Designing a minibinder against a SecDF P1 head subdomain protein

The target was a SecDF P1 head subdomain domain-containing protein from Alphaproteobacteria.

Target sequence: MRRLFGGVAVALAAASPLTAPAAAEPVWLEVSQAISGTDQRSGQAVVNFILTTAGREVFARFTAAHVGRRIDIRVDGKTWLRPVIQEPVNGGIGQIPVPTVEAGRVLARRLATEGARLEVEAVE

Starting binder sequence: SKEKYFVQLHYDPAKKTVMLLIALGEDGSRSWNIPEEDEKTKEEVIEILKKVKKEVKDEKLKEILEKVIEEVKKVKNKDDYNNITGEEVQ

A model of the two together, with the target as the first chain:
């Protein structure tokens, strides 16, 4: 009977694969355009991004699967926002607050560059 | 690929706002985040579009703004904003 757990060595070998795969994976959003600008009501400098048709569909599915959860929005691995998803996002456009218009121009140019990664991931 | 004039609307469910984006070519962009409040939101979006139309000099942008105004008048619910662009509004 003790041998059900006598696999301290067996449990170590078996546990590694079972404990690793639970992590959520980031989802890459394909960007069509990104433009620096200013929110007219607040004066906040922002980057406005527009997803491609494929990116819009991916984000709609991602947000539909994660209603009620906080997500992490990253550019090149750096977190910019952690919003709570209240309902599916179907519009394919988003807004990233930035500290200045100039920082926004740098980020918008980066997002428009092939190889840039706009990613979303559910936060545990 | 080239920086163009366009207008886009979007409902942002995280903020519960309608976002109006007006891209001004090399001059960047202007955006408004308007709390979603049924017909009041629609009226405010139209008012902003009309004010911008009066301010801009480019006739193509004026035409885009006019077409978008007509599409906004047809909005029945918040999700309809997601289908309105200056390039596809015809």
């Amino acid at each position: 009977m003790r041998r059900l757990f006598g696999g301290v060595a067996v449990a170590l070998a078996a546990a590694s694969p079972l404990t690793a795969p639970a992590a959520a994976e980031p989802v890459w959003l394909e960007v069509s355009q990104a433009i620096s600008g200013t929110d007219q009501r607040s004066g906040q400098a922002v980057v406005n991004f527009i997803l491609t048709t494929a990116g819009r569909e991916v984000f709609a599915r991602f947000t539909a699967a994660h209603v009620g959860r906080r997500i992490d929005i990253r550019v090149d691995g750096k977190t910019w926002l952690r919003p709570v998803i209240q309902e599916p996002v179907n519009g394919g456009i988003g807004q990233i607050p930035v500290p200045t218009v100039e920082a926004g121009r740098v980020l918008a140019r980066r997002l428009a560059t092939e190889g840039a990664r706009l990613e979303v991931e559910a936060v545990e | 690929s080239k920086e163009k004039y366009f207008v886009q609307l979007h409902y942002d469910p995280a903020k519960k706002t309608v976002m109006l984006l007006i891209a001004l070519g090399e001059d960047g962009s202007r955006s408004w985040n308007i709390p979603e409040e049924d017909e009041k939101t629609k009226e405010e979006v139209i008012e902003i579009l009309k004010k911008v139309k009066k301010e801009v000099k480019d006739e193509k942008l004026k035409e885009i703004l006019e077409k978008v105004i007509e599409e906004v008048k047809k909005v029945k619910n918040k999700d309809d904003y997601n289908n309105i662009t200056g390039e596809e509004v015809q």

All structures and effects described here were predicted by a model, and none was checked by experiment.

1. Y11F/S29T ranked far lower than the starting design. On the binder's first strand, Y11 had hydrogen-bonded to target E87, which phenylalanine, lacking the hydroxyl, only grazed. On the third strand, T29 kept most of serine's contacts but lost the backbone pairing with target S36, and neighbouring R30 lost its hydrogen bond to target Q40. Threonine's extra methyl may have crowded the paired strands, though either replacement could have been responsible.

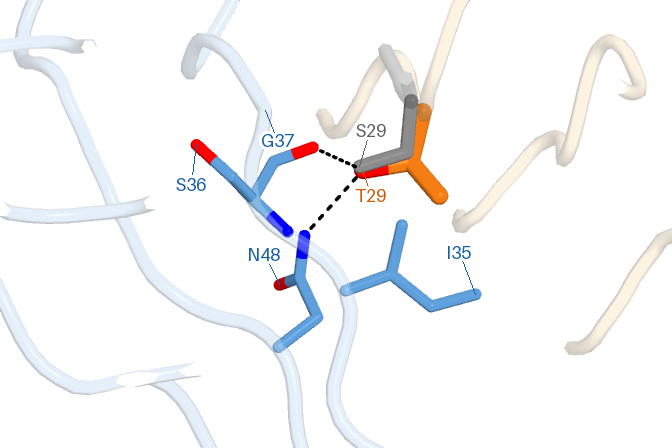
S29T beside target I35, S36, G37 and N48, with the old side chain in gray, the new one in orange and target residues in blue. In every panel, a dashed line is a polar contact in that particular model; the text counts only contacts that most of the models share.

2. H10Q/E26K was predicted to boost binding and became the current lead. Binder H10, on the first strand, had rested against target I93. Glutamine kept that contact, added one with G91 and hydrogen-bonded to the backbone of G92 and I93, so it may have fitted this exposed stretch of main chain better. Loop position 26 made no lasting target contact with either residue. Elsewhere, binder L21 reached target I50, and binder K78 formed a salt bridge with target E87.

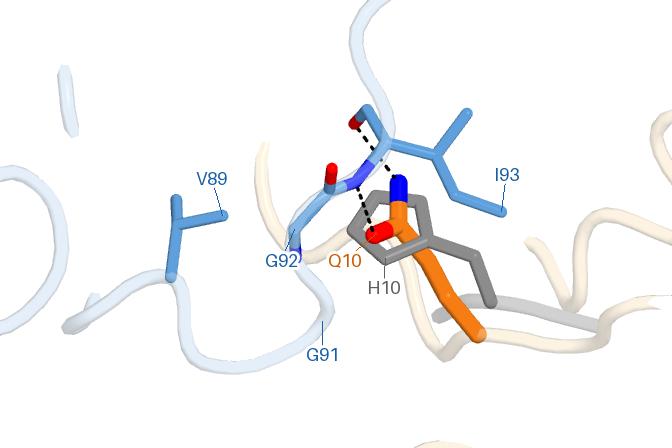
H10Q with target V89, G91, G92 and I93.

3. With P35D/E44L/K54E, the predicted effect was strongly negative, and the model could not place the binder reliably. In the current lead, E44 on the first helix formed a salt bridge with target R41, which leucine cannot do. Binder P35 only brushed R41, and K54 had no regular target contact. Losing the charge pair or disturbing the binder's fold could each have contributed.

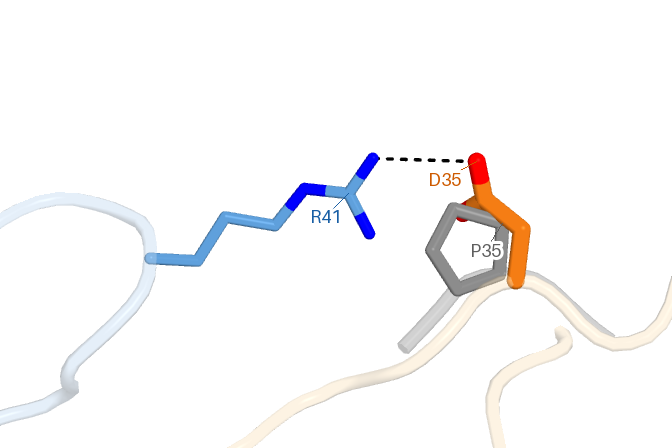
P35D near target R41.

4. K16R/S29N/E44I ranked far lower, again without a dependable pose. Binder K16, on the second strand, had been only marginally in contact with target Q86. Isoleucine at 44 removed the acid that paired with target R41, while asparagine added bulk where binder S29 fitted against target I35, S36 and N48. Either of these last two was a plausible cause.

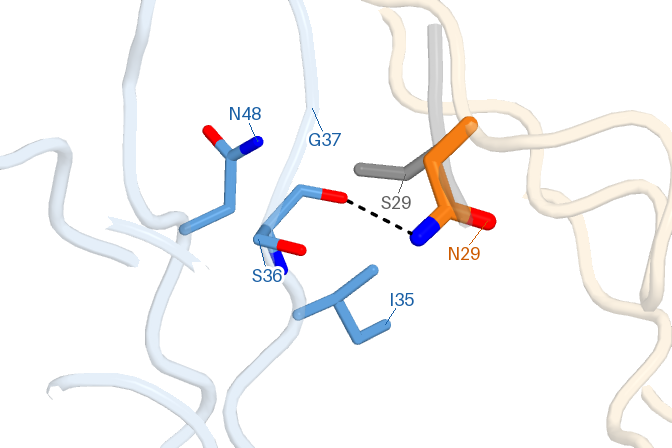
S29N with target I35, S36, G37 and N48.

5. F6Y/K15A/L21P was predicted to diminish binding sharply, leaving the arrangement of the complex uncertain. Binder F6 had lain against target Q33, I35 and I50, and binder L21 against N48, I50 and I93. Tyrosine added a hydroxyl near this largely hydrophobic patch, and alanine removed the side chain with which K15 had hydrogen-bonded to target Q95. Proline was a natural suspect because it lacks the backbone NH used in strand pairing, but it was not tried alone.

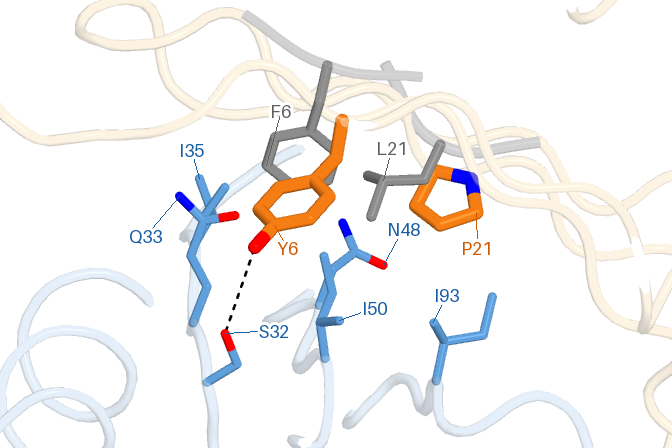
F6Y and L21P with target S32, Q33, I35, N48, I50 and I93.

6. The modelled interface deteriorated greatly with Q10T/S29H. The shorter binder T10 touched only target I93, giving up glutamine's contacts with G91 and the backbone. Binder H29 still hydrogen-bonded to target S36 and N48, but its main-chain pairing with S36 and T38 disappeared, as did that of binder S31 with T38. The ring had probably pushed the strands apart. The binder's L21 and R30 also lost interactions, and gains at Y11 and P35 did not compensate.

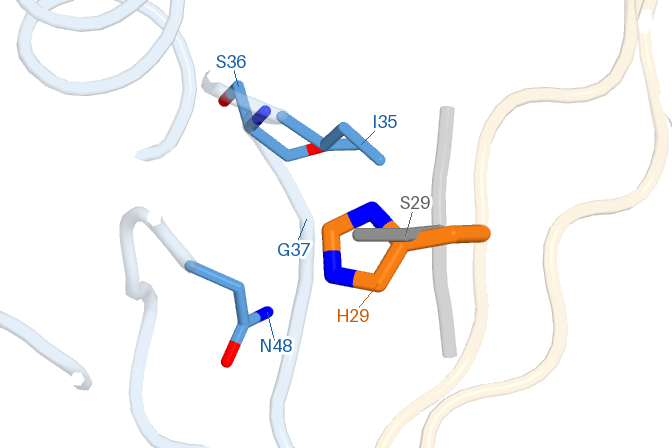
S29H with target I35, S36, G37 and N48.

7. P13D/A14R/R30F had a large negative predicted effect and yielded no trustworthy pose. Binder loop residue P13 had sat against target E87 and V89, so aspartate risked placing one acid beside another. Arginine greatly enlarged position 14, which had only skimmed target V84 and Q86. Phenylalanine could not reproduce the hydrogen bond from binder R30 to target Q40. These possibilities could not be separated.

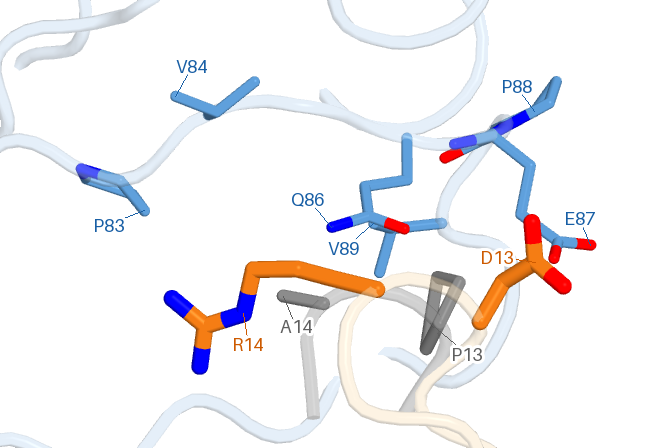
P13D and A14R, laid onto the earlier design's pose, with target P83, V84, Q86, E87, P88 and V89.

8. K15E/G28D/N33H improved the modelled interface and became the current lead. Binder loop position 15 traded a hydrogen bond to target Q95 for a salt bridge with R41, taking over from binder E44. On the third strand, H33 kept asparagine's hydrogen bonds to target D39 and Q95 and rested against R41 in place of a backbone bond to it. Position 28 remained peripheral. Binder Q8, D27 and S31 gained contacts with target I50, R105 and D39, respectively, while the K78 salt bridge and R30 hydrogen bond disappeared. An acid and a polar ring together may have suited the surface around R41.

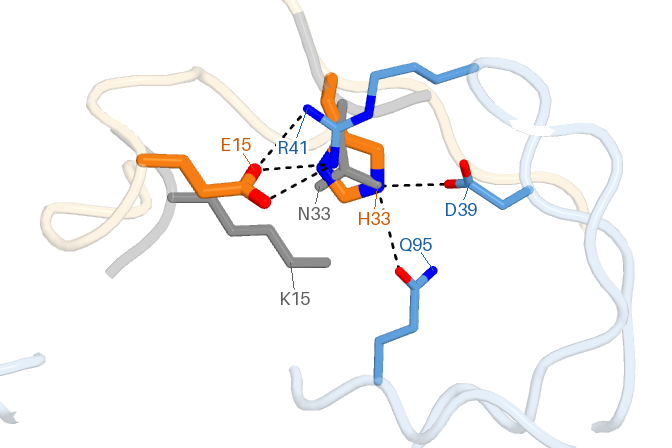
N33H and K15E with target D39, R41 and Q95.

9. Q8I/S29V/S31D ranked far below the current lead, and no reliable complex emerged. Binder Q8 had contacted target I50 and I93, apparently reasonable neighbours for isoleucine. The serines seemed more vulnerable: valine lacked the hydroxyl of S29 beside target N48, and aspartate put a negative charge where S31 had hydrogen-bonded to target D39 and Q95. Repulsion from D39 may have disrupted the strand pairing.

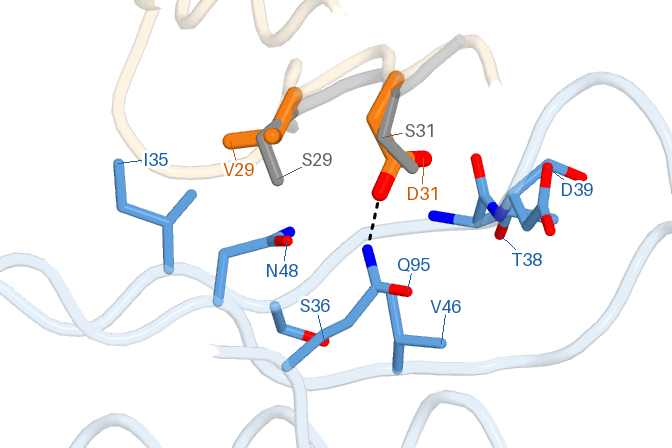
S31D and S29V with target I35, S36, T38, D39, V46, N48 and Q95.

10. For D27N/R30S/H33Q, the model predicted greatly diminished binding. Binder loop residue 27 lost its charge and its contact with target R105. Glutamine at binder position 33 made a backbone hydrogen bond to target R41 but lost histidine's bonds to D39 and Q95. The binder's E15 salt bridge also vanished, and Q8 and L21 lost contacts. Binder S30 did gain a hydrogen bond to target Q40, which suggested that the damage arose at 27 or 33.

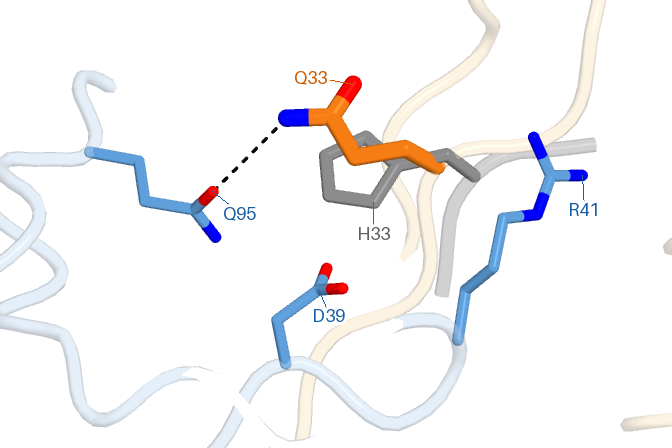
H33Q with target D39, R41 and Q95.

11. The predicted effect of E3S/L9M/A14S was positive, making this candidate the current lead. In the binder's loops, S14 settled against target Q86, which alanine had only brushed, and S3 came just within reach of target Q33. First-strand position 9 stayed at the fringe of target I93, and binder L21 lost its contact with that residue. A small polar side chain may have suited Q86, but these modest changes did not clearly explain the gain.

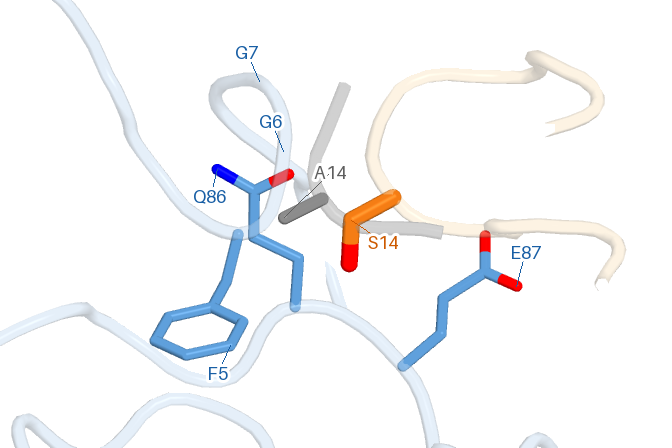
A14S with target F5, G6, G7, Q86 and E87.

12. P13A/E37K/K57E ranked about level with the current lead and was not kept. Binder A13 leaned on target E87 as proline had, suggesting that the ring was dispensable. Binder loop positions 37 and 57 had no persistent target contact before or after their charges were reversed.

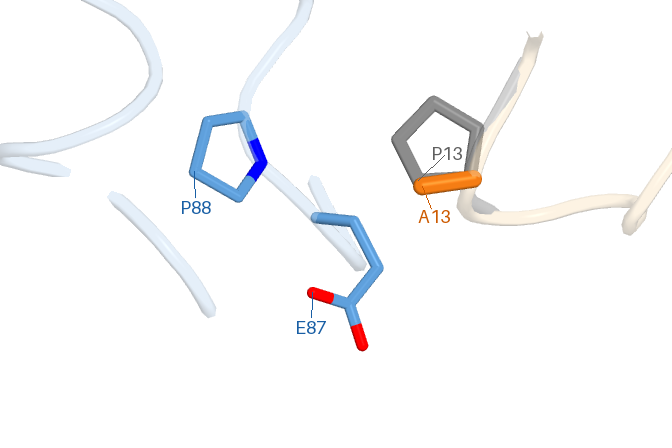
P13A with target E87 and P88.

13. The modelled interface deteriorated with E15L/D27N/H33F. Leucine abolished the salt bridge from binder position 15 to target R41. In the current lead, binder D27 had a salt bridge with target R109 and a backbone hydrogen bond to S36, and asparagine kept only its contact with R105. Binder F33 lay against target D39 and Q95 without histidine's hydrogen bonds, and S31 also lost its bond to D39. New contacts with target I35 and I93 apparently could not offset these polar losses.

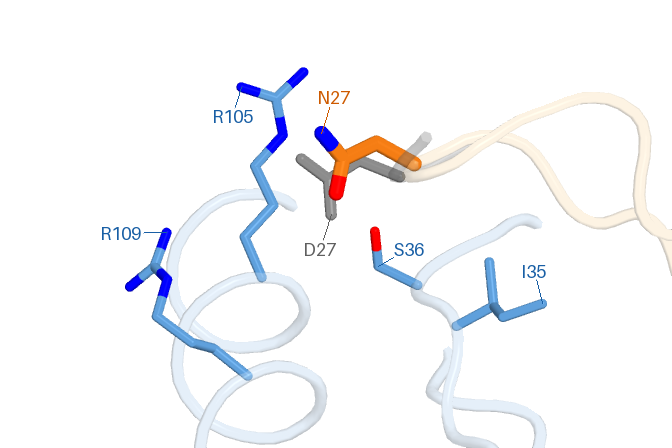
D27N with target I35, S36, R105 and R109.

14. E15T/A23S/D27S ranked much lower. Binder T15 lost hold of target R41, while S27 preserved the contacts with target S36 and R105 but not the salt bridge to R109. Second-strand position 23 only grazed target I35 with either residue. Binder S31 lost its bond to target D39, and H33 its contact with R41. As in the previous candidate, the loss of both acids was a likely cause, even though binder K26 no longer lay near the like-charged target R109.

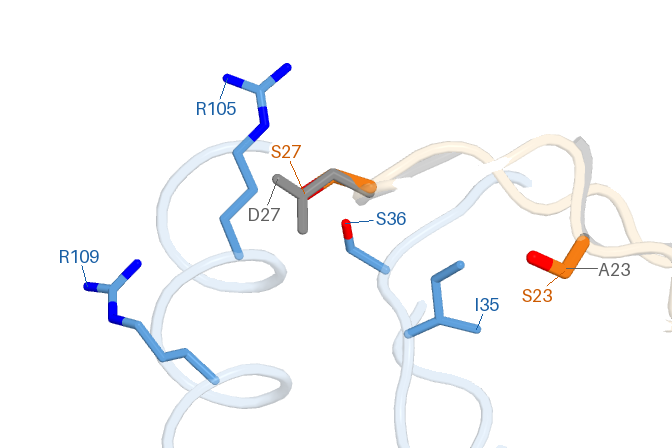
D27S and A23S with target I35, S36, R105 and R109.

15. Q8H/Q10A/D27E left predicted binding essentially unchanged, and the current lead stood. Binder E27 kept aspartate's contacts, including the R109 salt bridge, suggesting that charge mattered more than length. Binder H8 covered target I50 and I93 as glutamine had. Binder A10 still touched target G91 and I93 but lost the hydrogen bonds to their loop and strand backbone. Those bonds were either dispensable or offset by another change, such as binder K26 no longer sitting close to target R109.

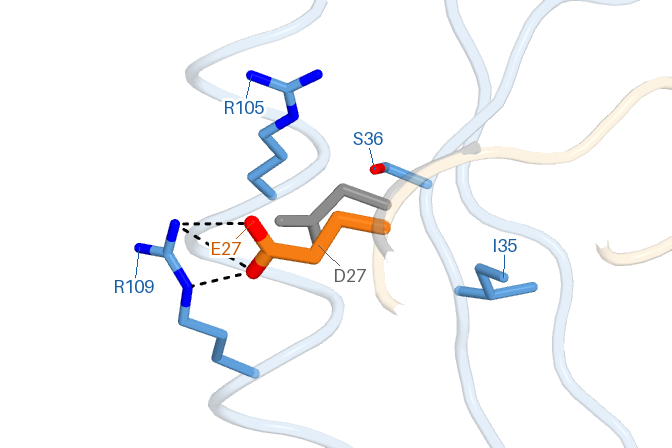
D27E with target I35, S36, R105 and R109.

16. The predicted effect of K40E/E71K was neutral, and it was not carried forward. These positions, on the binder's first and second helices, had no sustained target contact with either charge, which probably explained the indifference.

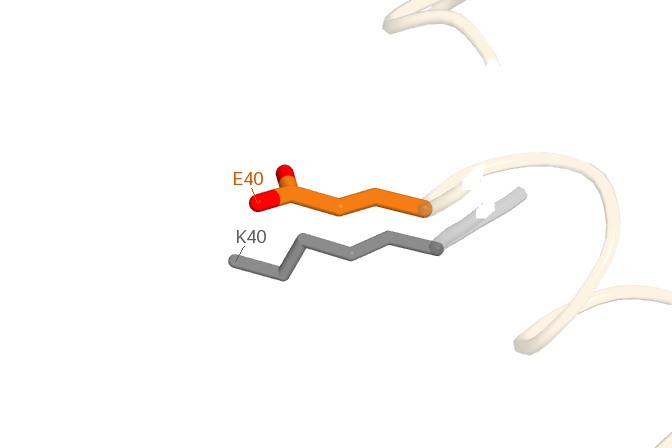
K40E, with no target residue close enough to be drawn.

The best design overall was candidate 11, which carried E3S/L9M/H10Q/A14S/K15E/E26K/G28D/N33H. It ranked far higher than the starting design, and its interface was predicted with confidence.

Final binder sequence: SKSKYFVQMQYDPSEKTVMLLIALGKDDSRSWHIPEEDEKTKEEVIEILKKVKKEVKDEKLKEILEKVIEEVKKVKNKDDYNNITGEEVQ

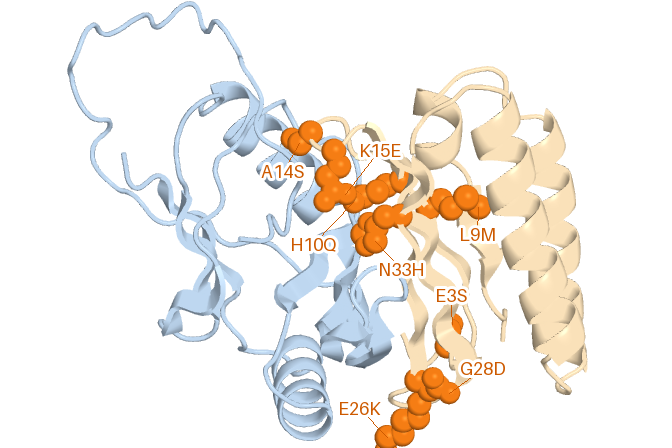
The whole final complex, with the target in pale blue, the binder in pale orange and side chains that differ from the start as orange spheres.

The predictions favored a binder whose third strand paired with target S36, T38 and Q40, using small serines at 29 and 31 to hydrogen-bond with target N48, D39 and Q95. At binder position 33, histidine or asparagine bridged target D39 and Q95, whereas glutamine and phenylalanine did not. Around this strand, the predictions favored acids facing the target's arginines: glutamate at 15 for R41, and aspartate or glutamate at 27 for R105 and R109.

Binder F6, Q8, M19 and L21 covered the target surface around I50, I93, N48 and Q95. Position 10 did best when it reached both G91 and I93, with glutamine or alanine, and small residues at 13 and 14 sat well against target E87 and Q86.

The predictions argued against anything larger than serine at 29, acids at 13 or 31 beside the target's own acids, proline at 21, and neutralizing the acids that faced arginines. Charge reversals away from the interface made little difference unless accompanied by changes at it. Because every candidate combined several replacements, these preferences remained inferences about each position.